Target, an ABM domain-containing protein from Chloroflexota: MSAREEAAMYVSILTGRVAKENWVPLERSFEKEVTKRPPKGLMDSYLVQSEDDPASWQVVSIWATKAEFKDFEKTEQANVFVELLCDGGTVPNRLGYVTVGRYERV

Starting binder, a nanobody, numbered sequentially along the chain: EVQLAESGGGLVEPGGSLRLSCAASGRTSSIIGMGWGRQAPGKQRELVATISSGGAIYYVDSVKGRFTISRDNAKNTVYLQMNSLKPEDTAVYYCNARAITGRDEIDRSWGQGTQVTVSS

Predicted starting complex, target first:
């Protein structure tokens, strides 16, 4: 049994391209759906835009456990972000990651 | 705001096909995407397929290759062609639409649903 499974915050990254007219609506939807209604087990979440390619956006989320992310994946709330990124004009991609190294400033 | 009307559900044998339709009315000029969800008894509603106003399409894995979403821009209508239907596709299918409000927020609307039953 590896330390990754026992230490394991789990990371999900949802990536998509978003047309400029949808940027502000996306930001407001993140506030409504994540900041004001955080899913069970969500520890941190970041809506990020690439400086190198401003149409490229990600929702990067840190989960207390893989199981809580997998429970979240089954919810309508998870589907909202897939829809929002798709509505921005591209097919979104969602990947999950086990944590294999971590630094936390205290 | 946006009103949605689904049609096309019914009873079909495994391996059969159905085509669902969803017509949007009301303030349709602000719609940025439409799609389909489904809810089987005792389960949460799940995403099936979605299409943006710009034509981007997403399917959940369980329906890829069997279901096709399309839209008629002139009629604000979205379709779901369901082929090779399986008993596990049995559910109430709901249309949704996403629209940008005057406050730059996204408003999500759902229809009343149409029953799809796949049984021998």
């Amino acid at each position: 049994m590896s330390a990754r499974e026992e230490a394991a915050m789990y990371v999900s990254i949802l990536t998509g391209r978003v047309a400029k007219e949808n940027w502000v609506p996306l930001e407001r939807s993140f506030e409504k759906e994540v900041t004001k209604r955080p899913p069970k087990g969500l520890m941190d979440s970041y809506l990020v835009q690439s400086e190198d390619d401003p149409a490229s956006w990600q929702v990067v989320s840190i989960w207390a456990t893989k199981a809580e992310f997998k429970d979240f994946e089954k919810t309508e709330q998870a589907n909202v972000f897939v829809e929002l990124l798709c509505d921005g004009g591209t097919v979104p991609n969602r990947l999950g990651y086990v944590t294999v190294g971590r630094y936390e400033r205290v | 705001e946006v009103q949605l009307a689904e049609s096309g559900g019914g009873l079909v044998e495994p391996g059969g096909s159905l085509r669902l339709s969803c017509a949007a009315s009301g303030r349709t000029s602000s719609i940025i995407g439409m799609g389909w969800g489904r809810q089987a008894p005792g389960k949460q509603r799940e995403l099936v397929a979605t299409i943006s106003s710009g034509g981007a399409i997403y399917y959940v894995d369980s329906v890829k290759g069997r279901f096709t979403i399309s839209r008629d821009n002139a009629k604000n209508t979205v379709y779901l062609q369901m082929n090779s239907l399986k008993p596990e596709d049995t559910a109430v299918y709901y249309c949704n639409a996403r629209a940008i409000t005057g406050r730059d927020e996204i408003d999500r609307s759902w229809g009343q649903g149409t029953q799809v039953t796949v049984s021998s």

The site comprised two helical stretches of the target, around Pro25 and Glu83, and the loop following the second. The binder's CDR3 lay against the helices, with Arg98 forming salt bridges to target Glu83 and Asp87, while CDR2 met the loop. All structures and binding outcomes were computed, and none was measured.

The first round, T50I with D104T, was a predicted loss for binding. Binder Thr50 had rested on target Cys86, and Asp104 on target Val24. The variant could not be placed reliably, leaving the cause unclear.

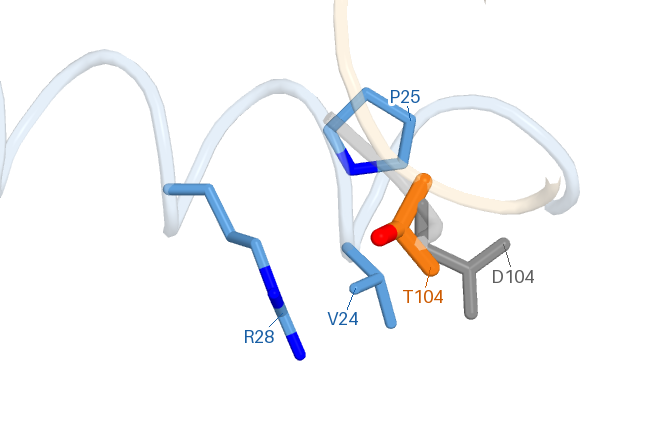
D104T near target Val24, Pro25 and Arg28, with old side chains gray, new ones orange and target residues blue. Throughout, dashed lines are the polar contacts of just the one model drawn; some don't hold up in repeat predictions, and the text doesn't count them.

With I32E and D104Y installed, the binder was predicted to be far inferior. Its position was uncertain, but CDR1's Ile32 had packed against target Asp87, where a glutamate might be repelled.

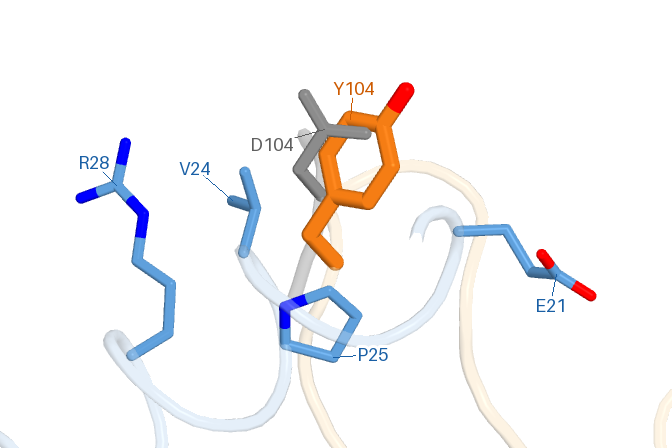
D104Y near target Val24, Pro25 and Arg28.

The I51K and S52Y variant was modelled as a much worse binder than the current lead. Binder Ile51 had grazed target Asp87 and Ser52 had packed against it. Tyrosine may have been too bulky there, though no dependable pose emerged.

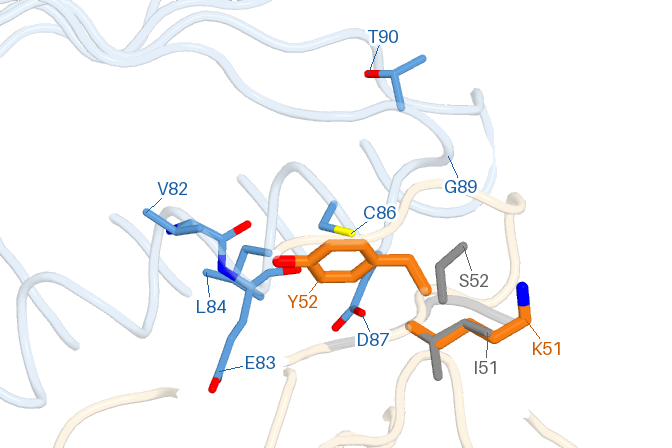
S52Y and I51K laid onto the earlier pose, near target Cys86, Asp87 and Gly89.

When the binder carried G33A and R98K, its predicted affinity fell sharply. Binder Gly33 had skimmed target Asp87. Lysine kept Arg98's charge but lacked the broad guanidinium group suited to spanning two carboxylates, a tentative explanation since the complex was unresolved.

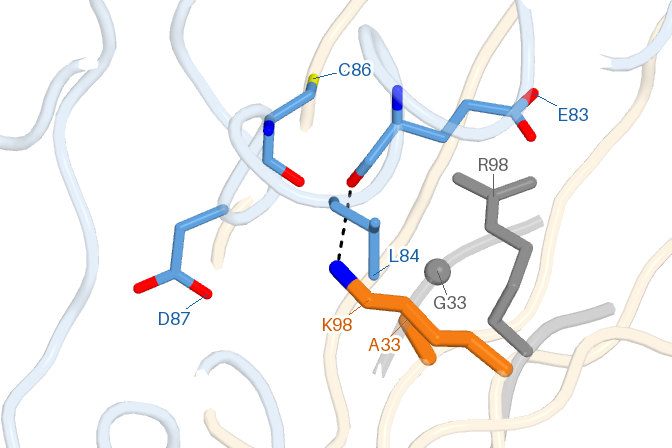
R98K and G33A near target Glu83 and Asp87.

Introducing R98K with I106E greatly lowered predicted binding. Again no trustworthy pose formed. Binder Ile106 had sat against target Pro25 and Leu84, a nonpolar patch probably ill suited to glutamate.

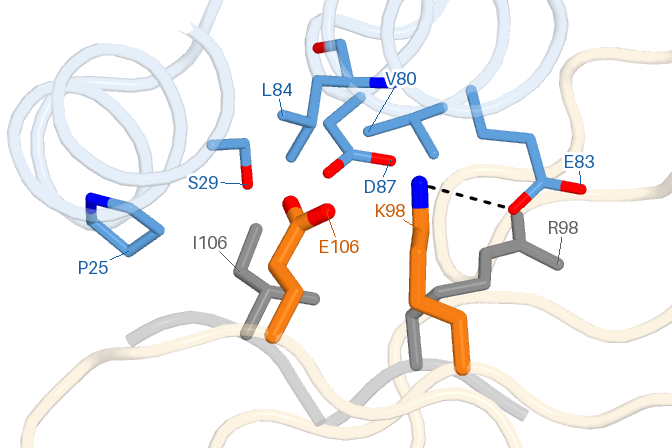
I106E and R98K near target Pro25, Glu83, Leu84 and Asp87.

S52T with I57S was a computed loss for binding. Binder residue 52 moved its packing from target Asp87 to Cys86, while Ser57 lost isoleucine's faint touch on Cys86. Binder Ile32, Leu47 and Thr50 also lost packing, suggesting a disturbed fit.

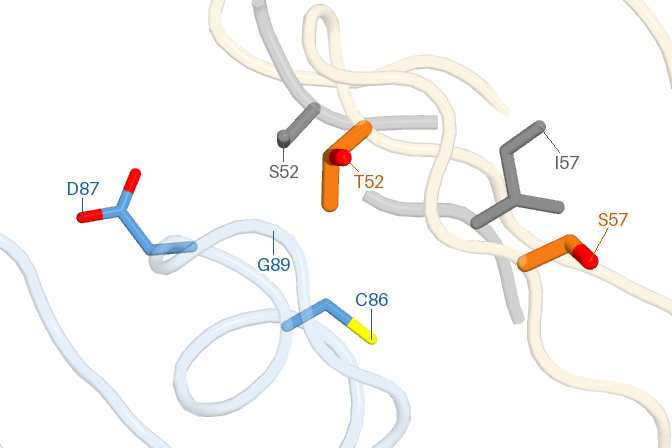
S52T and I57S near target Cys86, Asp87 and Gly89.

With I57A and R103D installed, the binder proved superior in prediction and became the current lead. Ala57 brushed target Cys86 and Val91 as isoleucine had. Binder Arg103 had hardly met target Arg28, whereas Asp103 hydrogen-bonded to it through the backbone. Removing a like charge plausibly helped, although neither replacement was tested alone and binder Asn96 lost its hydrogen bond to target Glu83.

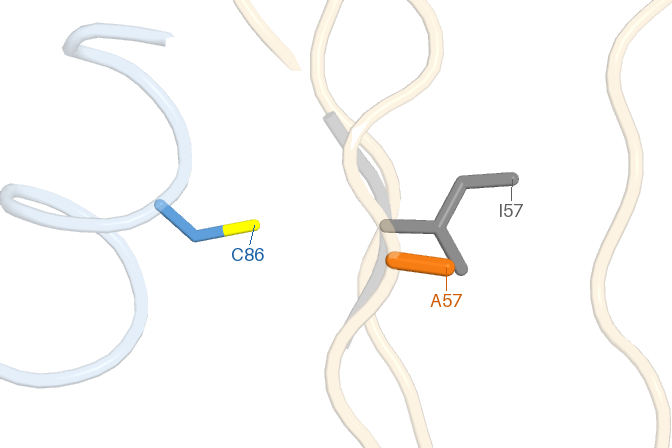
I57A beside target Cys86.

The S52D and A57G variant was predicted to bind far worse than this lead. Asp52 still packed on target Asp87 and added a hydrogen bond to the Gly89 backbone, while Gly57 slipped away from target Cys86. Neighboring negative charges or a floppier CDR2 may have outweighed that bond and a new salt bridge from binder Arg108 to target Glu76.

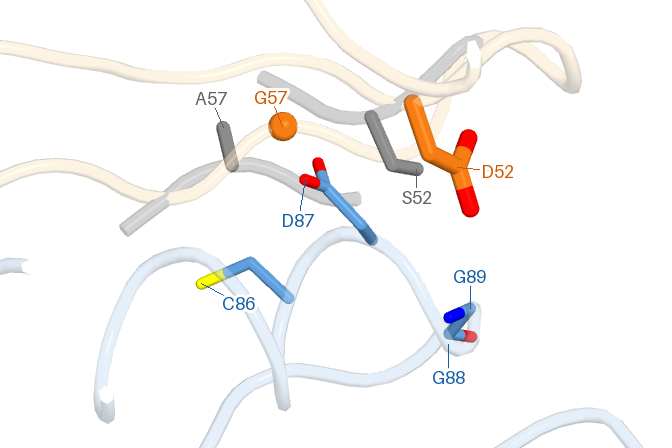
S52D and A57G near target Cys86, Asp87 and Gly89.

When the binder carried Y58G and G102R, its expected affinity rose, making it the current lead. Binder Tyr58 had packed on target Val82 and Pro92; glycine only skirted Gly89 to Val91. Binder residue 102 had no lasting contact before or after.

The pose shifted. Binder Ile32 reached target Asn22, Val60 met target Val91, and Gln44 hydrogen-bonded to the target's Glu73 backbone, while Leu47 and Thr50 gave up some packing. Removing the ring may have allowed this reseating, though the replacements were never separated.

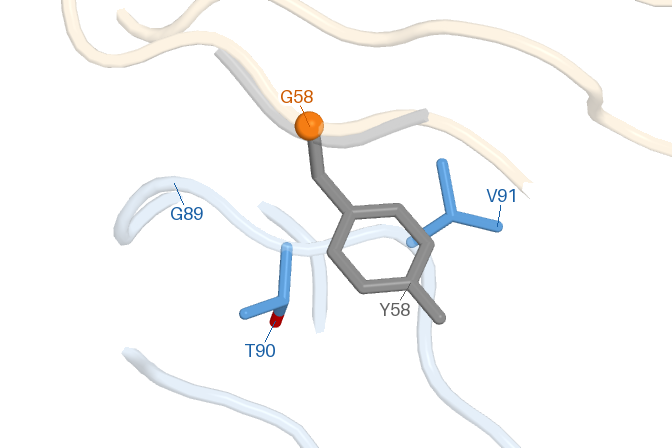
Y58G near target Gly89, Thr90 and Val91, with the old binder laid onto the new pose.

Introducing I32P and R98Y cut predicted binding severely. In the lead, Ile32 lay on target Asn22 and Asp87, and Arg98 packed on target Glu83 and Cys86 while pairing with Asp87. The variant had no convincing placement, but tyrosine could not supply that charge, and proline may have distorted CDR1.

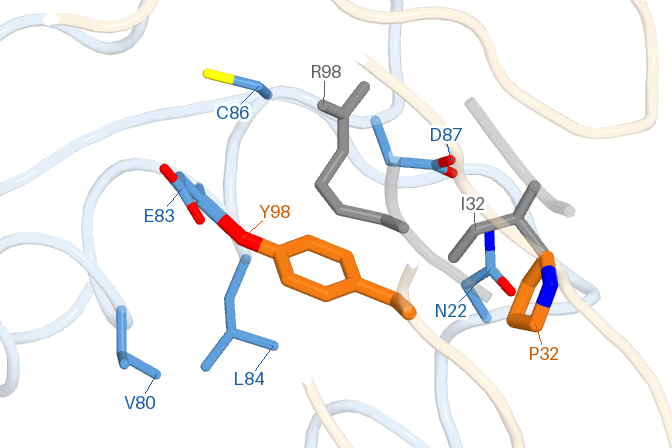
R98Y and I32P near target Asn22, Glu83, Cys86 and Asp87.

I32V with D104N was binding-neutral in the model, and the lead stayed. The shorter Val32 retained target Asn22 but lost Asp87. Asn104 rested on target Pro25 as aspartate had, suggesting that the charge there was dispensable.

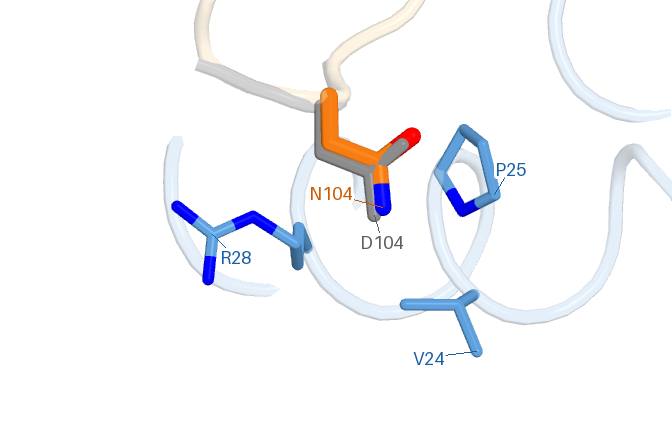
D104N near target Val24, Pro25 and Arg28.

With I51Y and N96K installed, the binder was computed to be greatly inferior. Tyr51 lost isoleucine's slight contact with target Asp87. Asn96, again hydrogen-bonded to target Glu83 in the lead, became a lysine that scarcely reached it despite the opposite charge. Binder Ile32 also left target Asn22 and Asp87.

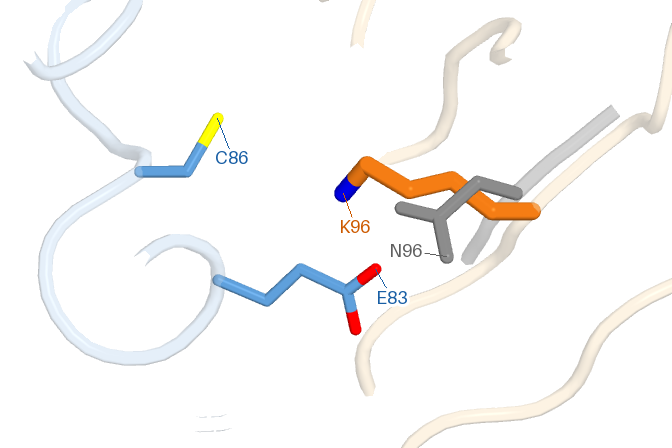
N96K near target Glu83 and Cys86.

The T50I and R98K variant was a far worse predicted binder than the current lead. Ile50 packed on target Cys86, Gly88 and Val91, more closely than threonine had met that loop. Lys98, however, traded the Asp87 salt bridge for hydrogen bonds to the target's backbone at Glu83 and Cys86, and binder Ile32 lost its packing. Every R98K variant fared badly, implicating that replacement without isolating it.

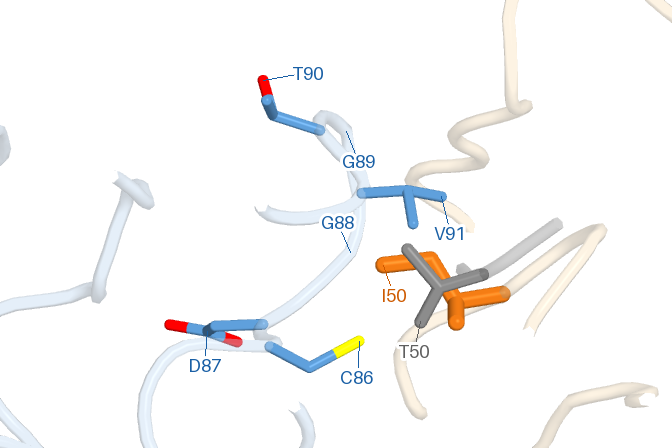
T50I near target Cys86, Gly88 and Val91.

When the binder carried G33K and G58S, its modelled affinity dropped steeply. These glycines had lain lightly against target Asp87 and Gly89 to Val91, respectively. Added side chains may have lacked room, but the pose was too uncertain to tell.

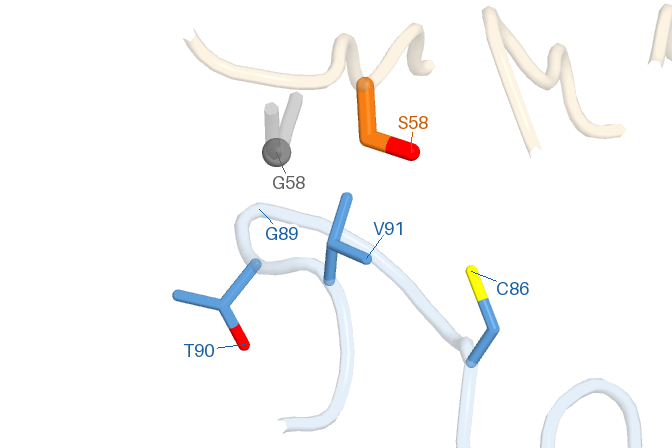
G58S near target Gly89, Thr90 and Val91.

Introducing A56S and R108Q lowered predicted binding. Ser56, like alanine, remained marginal to the target loop. Gln108 kept packing on target Val80 and Glu83 and hydrogen-bonded to the Val80 backbone, but lost arginine's salt bridges to Glu76 and Glu83. Binder Arg98 also lost its bridge to target Asp87, so weaker charge pairing was a likely cause.

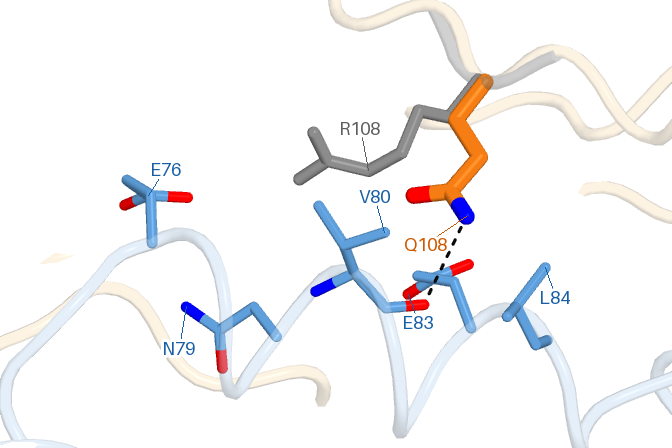
R108Q near target Glu76, Val80 and Glu83.

S52A with A57Q was predicted to be binding-neutral and was not carried forward. Ala52 sat closer to target Asp87 than serine had, and Gln57, like alanine, only grazed target Gly89. Binder Thr50 gained loop contacts without evident benefit. The serine hydroxyl appeared unnecessary.

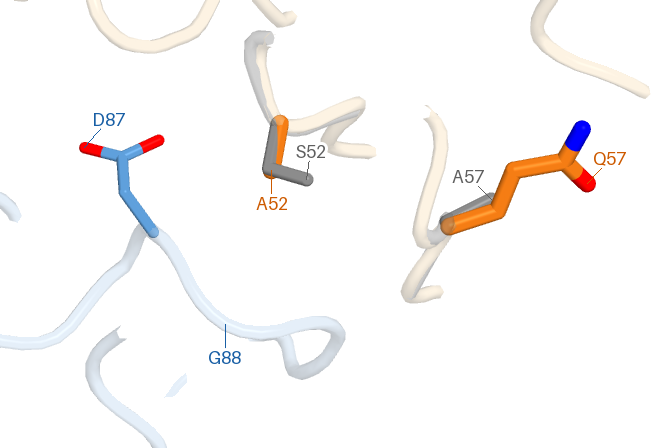
S52A and A57Q near target Asp87 and Gly88.

With N96K and D104Y installed, the binder was expected to be far inferior. Lys96 again lost the hydrogen bond to target Glu83. Tyr104 exchanged packing on target Pro25 for glancing contacts with Val24, Pro25 and Arg28, and binder Arg98 no longer packed on Glu83. Either larger side chain may have fitted poorly.

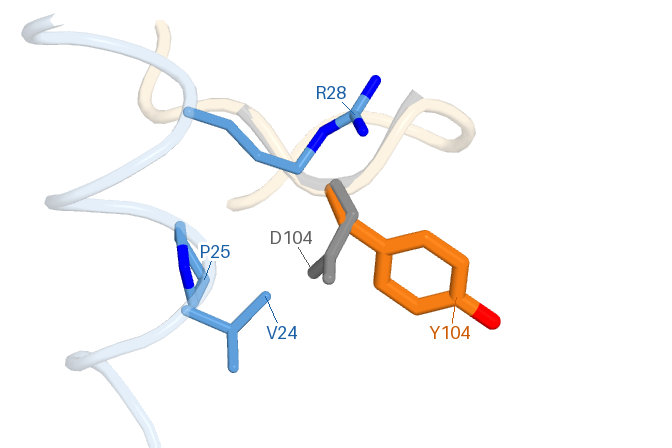
D104Y near target Val24, Pro25 and Arg28.

The best design carried I57A, Y58G, G102R and R103D. It had a confidently modelled interface and was predicted to bind far better than the start.

Final binder: EVQLAESGGGLVEPGGSLRLSCAASGRTSSIIGMGWGRQAPGKQRELVATISSGGAAGYVDSVKGRFTISRDNAKNTVYLQMNSLKPEDTAVYYCNARAITRDDEIDRSWGQGTQVTVSS

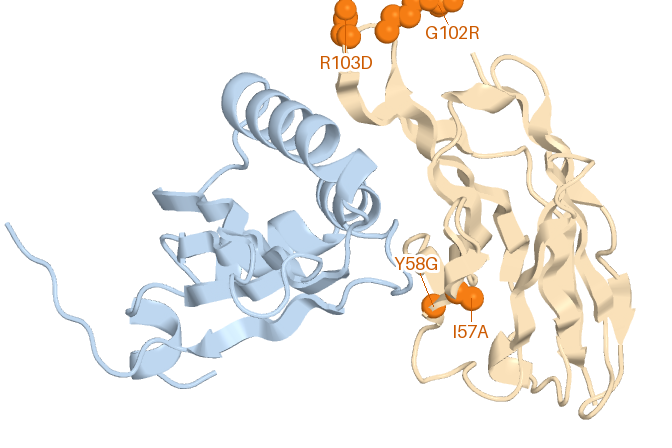
The final complex, with the target pale blue, the binder pale orange and side chains differing from the start as orange spheres.

The predictions favored meeting the target's acidic Glu76, Glu83 and Asp87 with arginines at binder positions 98 and 108 and a compact hydrogen-bonding Asn96. Nonpolar binder Ile100 and Ile106 covered target Pro25, with Ile106 also reaching Leu26 and Leu84. Binder Asp103 and Glu105 complemented target Arg28 and Lys32. The framework contributed too, with Leu47 on target Cys86, Val60 on Val91 and Trp110 on Glu83.

Elsewhere, the models favored modest side chains in the binder: isoleucine or valine at 32, glycine at 33 and 58, serine or alanine at 52, and aspartate or asparagine at 104. They argued against acids facing target Asp87 or the Pro25 and Leu84 patch, lysine at binder 96 or 98, and tyrosine at 51, 52, 98 or 104. Because replacements always came in pairs, these preferences remained inferences, and extra contacts alone did not ensure better predicted binding.